# A nanobody against Flavobacterium 5-formyltetrahydrofolate cyclo-ligase

The surface this nanobody covers on Flavobacterium 5-formyltetrahydrofolate cyclo-ligase is a largely helical patch with loops at its edge, mixing aromatic and aliphatic side chains with polar ones and exposed backbone. All structures and binding effects here are predicted by computation, not measured.

Target sequence: MRCTICLSKSRLRSNHNSIKMTDKNSLRALYKKKRLELTLAELTKANSRIFEQFQKIDFSECNLIHLYTPIAKWNEPDTVLLRDFLYAIGKRCATGIVVENSTEMQQVEIFHDTQFRKNNWDIPEPVEAKTIAVSEIDLVVVPLLCCDKEGNRVGYGKGFYDVFLRKCKPNVQAIGLSFFEPLREVISAEAHDVKLSGLLSPNQFYRF

Starting nanobody: EVQLVESGGGLVQAGGSLRLSCVASGITLEDQIMAWYRQPPGNERDWVATIYYSGTWYADSVKGRFTVSRDNAKNTLYLQMNSLEPEDTATYYCWDATEHIWGQGTLVTVSS

Numbering is sequential along each chain, not by an antibody scheme. At the start, the binder's CDR1 and CDR2 lie against the target's F51, Q55, D84, F85, A88 and I89. Its framework meets Y87 through G90, and CDR3 reaches D84 and H112. Each step swaps binder residues in the incumbent, the best design so far.

## G55→N

What does G55→N do in CDR2? Computed binding goes up, and the variant becomes the incumbent. Glycine makes no steady contact, whereas asparagine hydrogen-bonds to target Q55, a natural pairing of amides. Binder A97 also settles against target A88.

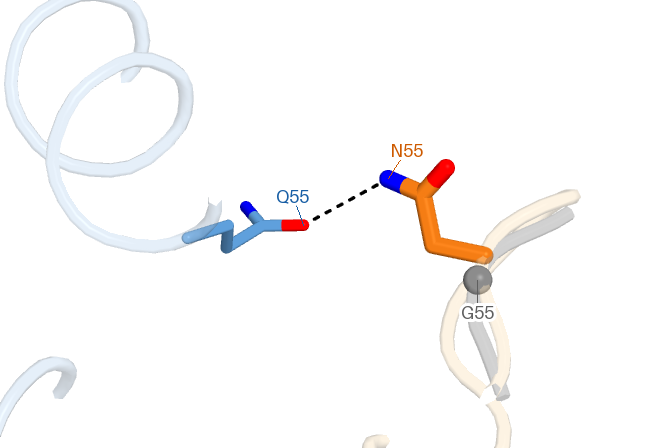
G55→N beside target Q55, with the old side chain gray, the new one orange and target residues blue. Throughout, dashed lines are the polar contacts of just the one model drawn; the text counts only contacts that most of the models share.

## H100→N

How does H100→N fare in CDR3? Predicted affinity rises, so the swap stays. Histidine hydrogen-bonds to target D84 and touches H112; asparagine keeps only the H112 contact, and binder W47 stops packing against A88. However, the backbone of binder A97 now hydrogen-bonds to H112, suggesting that the compact amide lets the loop sit better.

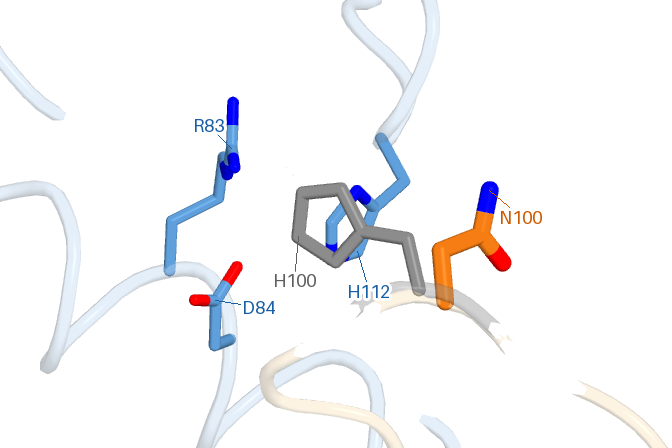
H100→N with target R83, D84 and H112.

## E99→G

Does E99→G, next door in CDR3, matter? Computed binding is essentially unchanged, and the incumbent stands. Neither residue touches the target steadily.

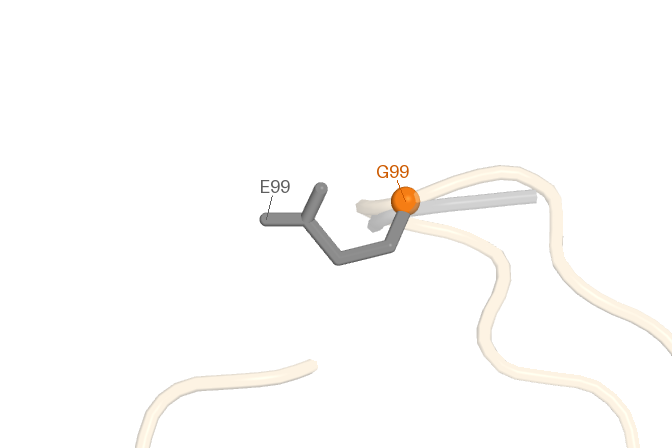
E99→G, with no target residue close enough to draw.

## Y52→R

What follows from Y52→R in CDR2? Predicted affinity falls sharply. Tyrosine rests against target F51 and Q55, while arginine retains only F51. Binder N55 loses its hydrogen bond to Q55, although W47 regains A88. The rigid ring probably supports this corner better than a flexible chain.

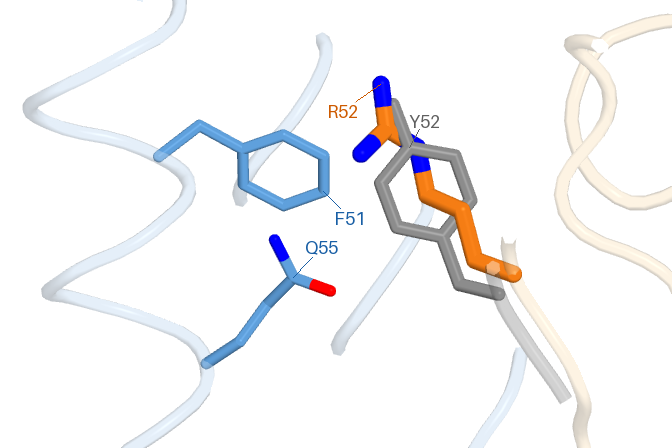
Y52→R with target F51 and Q55.

## Q32→K, I33→L and E99→G

What if Q32→K and I33→L in CDR1 join E99→G? Together they are predicted to boost binding, and all three are carried forward. Positions 32 and 99 have no steady contact before or after. Leucine keeps isoleucine's contacts with target D84 and F85 and adds A88. Its different branching may fit the helix better, but this step cannot assign the credit.

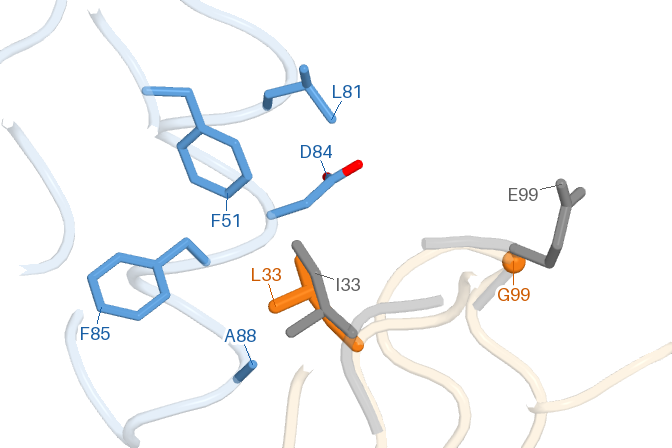
I33→L and E99→G with target F51, L81, D84, F85 and A88.

## N100→E

How does the design respond to N100→E? Computed binding drops steeply. Asparagine lies against target H112, but the glutamate variant has no reliable pose. Repulsion from the target's nearby D84 and D113 is one possible cause.

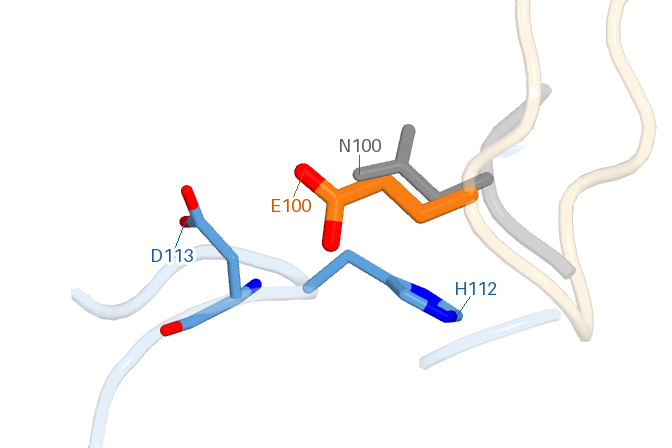
N100→E with target H112 and D113.

## L33→K, A35→E and N100→Q

Where do L33→K and A35→E in CDR1, plus N100→Q, lead? Predicted affinity falls a long way. The original residues meet the target's D84, F85, A88 and H112, and the variant cannot be placed with confidence. Burying charges against the helix could be costly, though no single swap is isolated here.

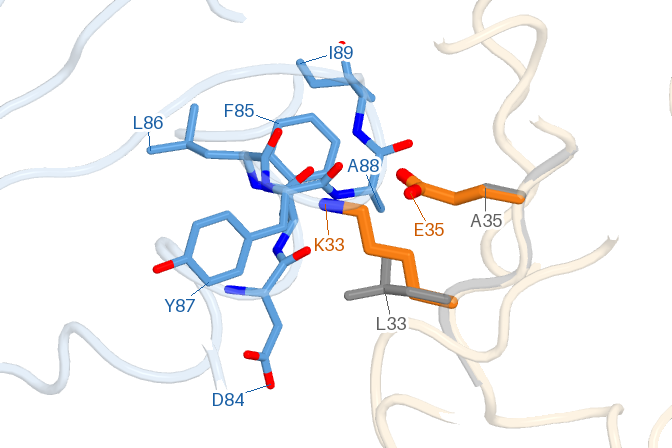
L33→K and A35→E, laid onto the earlier pose, with target D84 through I89.

## N100→G

What happens with N100→G? Computed binding goes down. Glycine only grazes target H112, and binder W95 loses that residue too. A new hydrogen bond from the backbone of binder T98 to H112 apparently does not replace the lost packing.

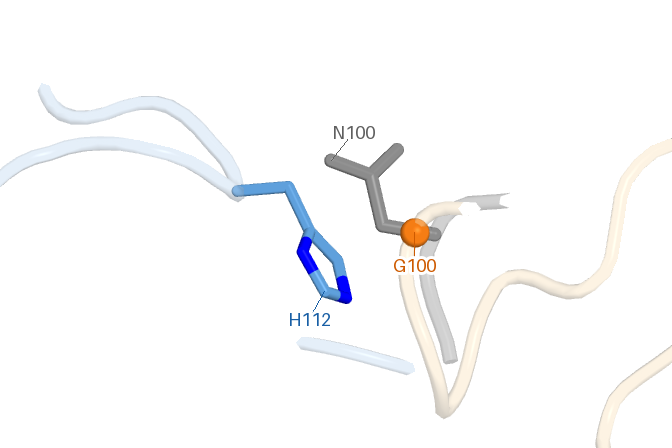
N100→G with target H112.

## L29→I, K32→N and N100→H

How do L29→I and K32→N in CDR1 combine with N100→H? They are predicted to diminish binding greatly. Positions 29 and 32 remain without steady contacts. Histidine trades target H112 for a hydrogen bond to D84, and binder W47 and W95 pick up A88, but A97 loses both A88 and its backbone bond to H112. This echoes the earlier histidine design, though the other swaps may contribute.

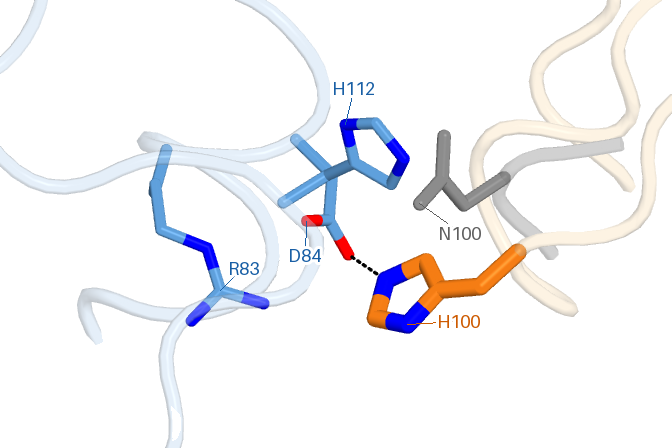
N100→H with target R83, D84 and H112.

## N100→I

What is the effect of N100→I? Predicted affinity is far lower. Isoleucine lies against target H112 just as asparagine does, so the contacts do not explain the loss. A branched, nonpolar side chain may suit this polar edge poorly.

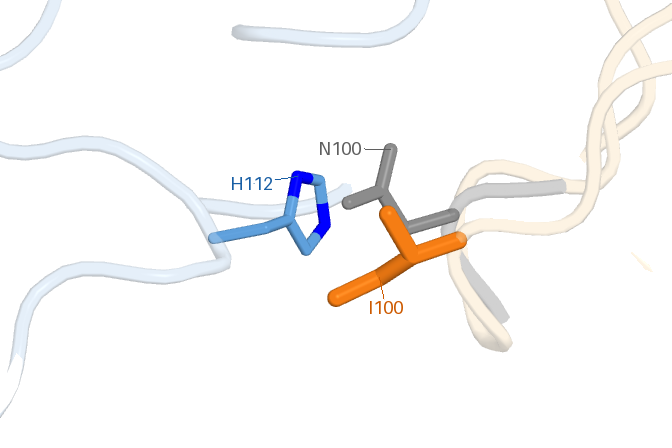
N100→I with target H112.

## Y52→G

What comes of Y52→G? Computed binding goes down heavily. Without the ring, contact with target F51 and Q55 disappears at this position. Binder N55 and W57 also lose Q55, and L33 loses D84, suggesting that tyrosine braces its neighbours.

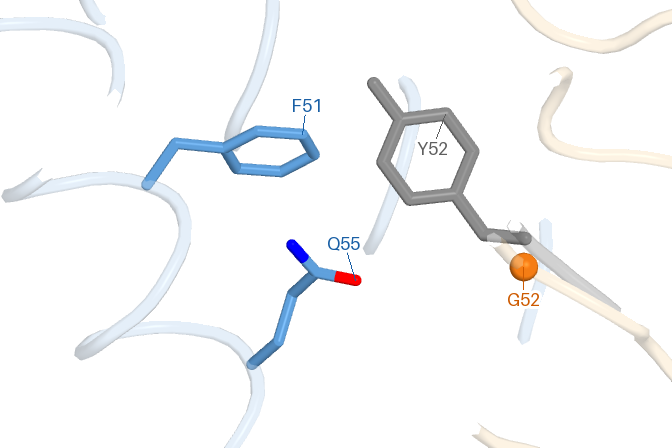
Y52→G with target F51 and Q55.

## T50→I

How does T50→I play out in CDR2? It is predicted to diminish binding severely. Both residues touch target A88 and I89, but isoleucine lacks the hydroxyl to hydrogen-bond with A88's backbone. Binder W47 loses its own bond there and its contact with G90, while L33 leaves A88. Binder Y37 bonds to that backbone instead, and Y52 and W57 gain L81 and F51 respectively, which looks like a shift to a poorer fit.

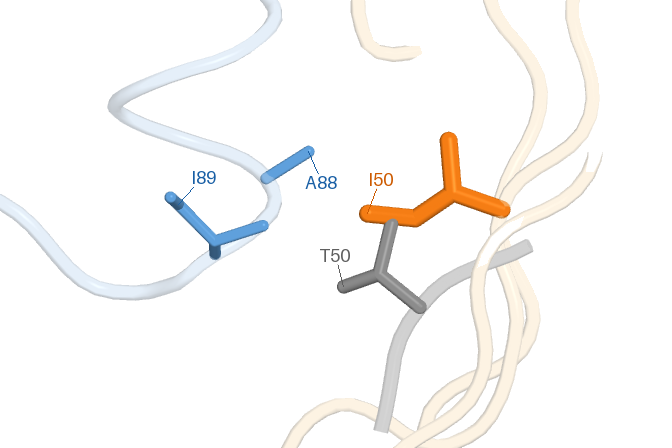
T50→I with target A88 and I89.

## Y52→M

What does Y52→M bring? Predicted affinity falls markedly. Like arginine, methionine keeps target F51 but loses Q55, with binder N55's hydrogen bond gone and W47 back against A88. Hydrophobicity alone seems insufficient here.

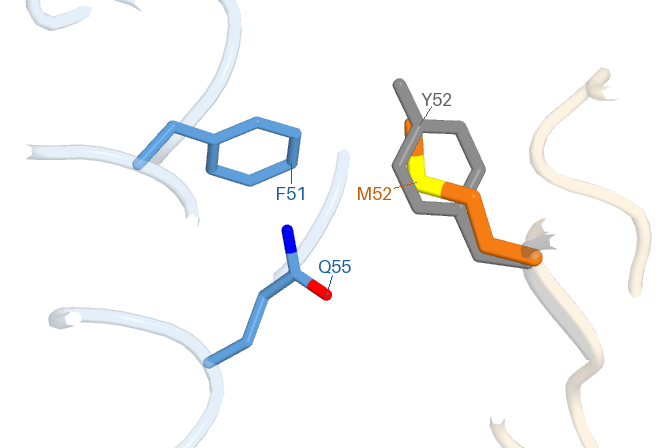
Y52→M with target F51 and Q55.

## A35→I

And A35→I in CDR1? Computed binding plunges. Alanine just brushes target A88, and with isoleucine no dependable pose emerges. The gap is probably too tight for a larger side chain.

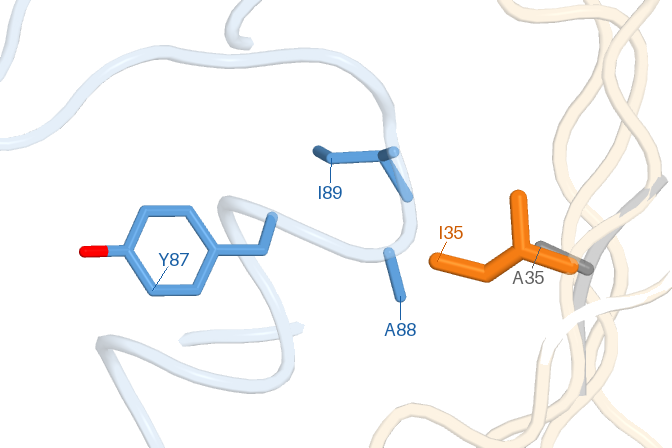
A35→I, laid onto the earlier pose, with target Y87, A88 and I89.

## T50→I, W57→K and W95→V

What results from T50→I and W57→K in CDR2 with W95→V in CDR3? Predicted affinity drops drastically. In the incumbent, T50 bonds to the backbone of target A88, W57 covers Q55, F85 and I89, and W95 covers Y87 and H112. The variant's placement is uncertain. T50→I is damaging alone, so the cost of removing the tryptophans cannot be separated.

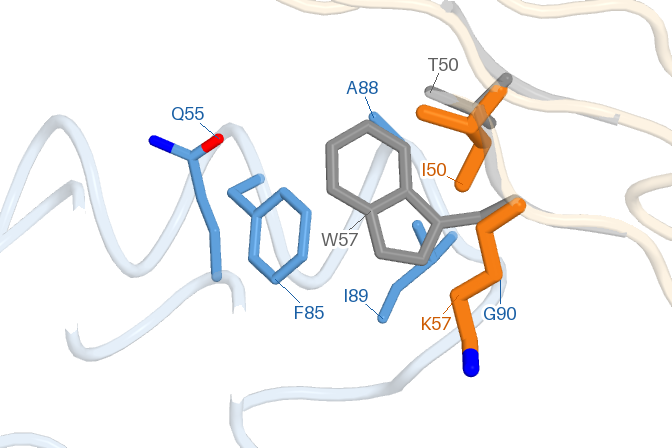
W57→K and T50→I, laid onto the earlier pose, with target Q55, F85, A88, I89 and G90.

## W95→M

What about W95→M alone? Computed binding goes down by a wide margin. Tryptophan spans target Y87 and H112, whereas methionine loses Y87 and scarcely reaches H112, even as binder W47 recovers A88. A broad aromatic face likely suits these rings better.

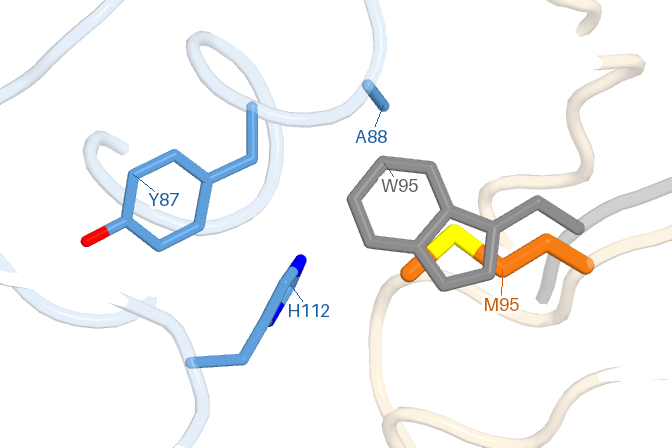
W95→M with target Y87, A88 and H112.

## N100→Q

How does N100→Q do by itself? The swap is predicted to diminish binding substantially. Glutamine keeps target H112 and adds a hydrogen bond to D84, and binder W47 regains A88. Yet binder A97 loses A88 and its backbone bond to H112. As with histidine, reaching D84 may pull the loop out of its better position.

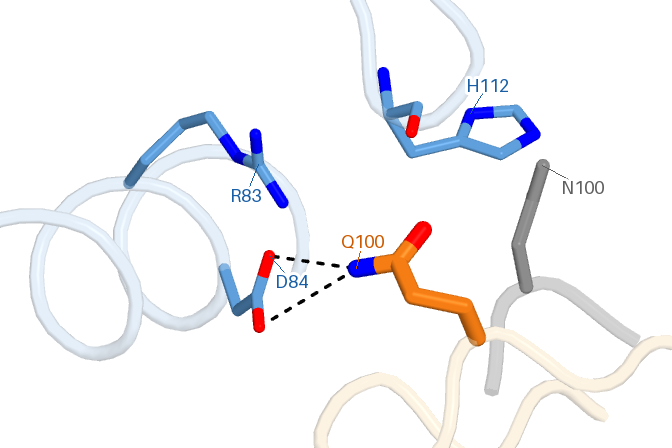
N100→Q with target R83, D84 and H112.

## What this target wants

The best design carries Q32→K, I33→L, G55→N, E99→G and H100→N. Its predicted binding is far stronger than the start's, with a confidently modelled interface.

Final nanobody: EVQLVESGGGLVQAGGSLRLSCVASGITLEDKLMAWYRQPPGNERDWVATIYYSNTWYADSVKGRFTVSRDNAKNTLYLQMNSLEPEDTATYYCWDATGNIWGQGTLVTVSS

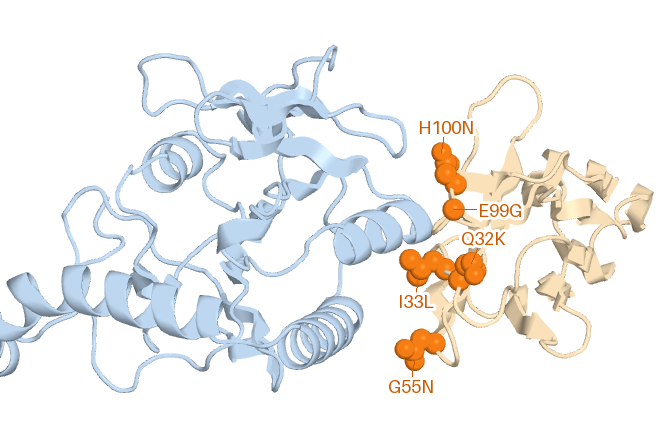
The final complex, with the target pale blue, the binder pale orange and changed side chains as orange spheres.

The predictions favor aromatic side chains at binder Y52, against target F51 and Q55, and at W95, against Y87 and H112. They favor an amide at binder 55 to pair with target Q55, a hydroxyl at 50 for the backbone of A88, and a small residue at 35. Binder L33 and W57 cover F85, while Y37 and W47 hydrogen-bond to target backbone, though none of these is tested alone.

At binder 100, asparagine does best among the residues tried, in designs where A97's backbone bonds to target H112. The predictions argue against lengthening, charging or removing that side chain, or making it nonpolar, even when a bond to D84 is gained. They also discourage replacing the rings at 52 and 95 with flexible chains, crowding 35 or giving up the hydroxyl at 50.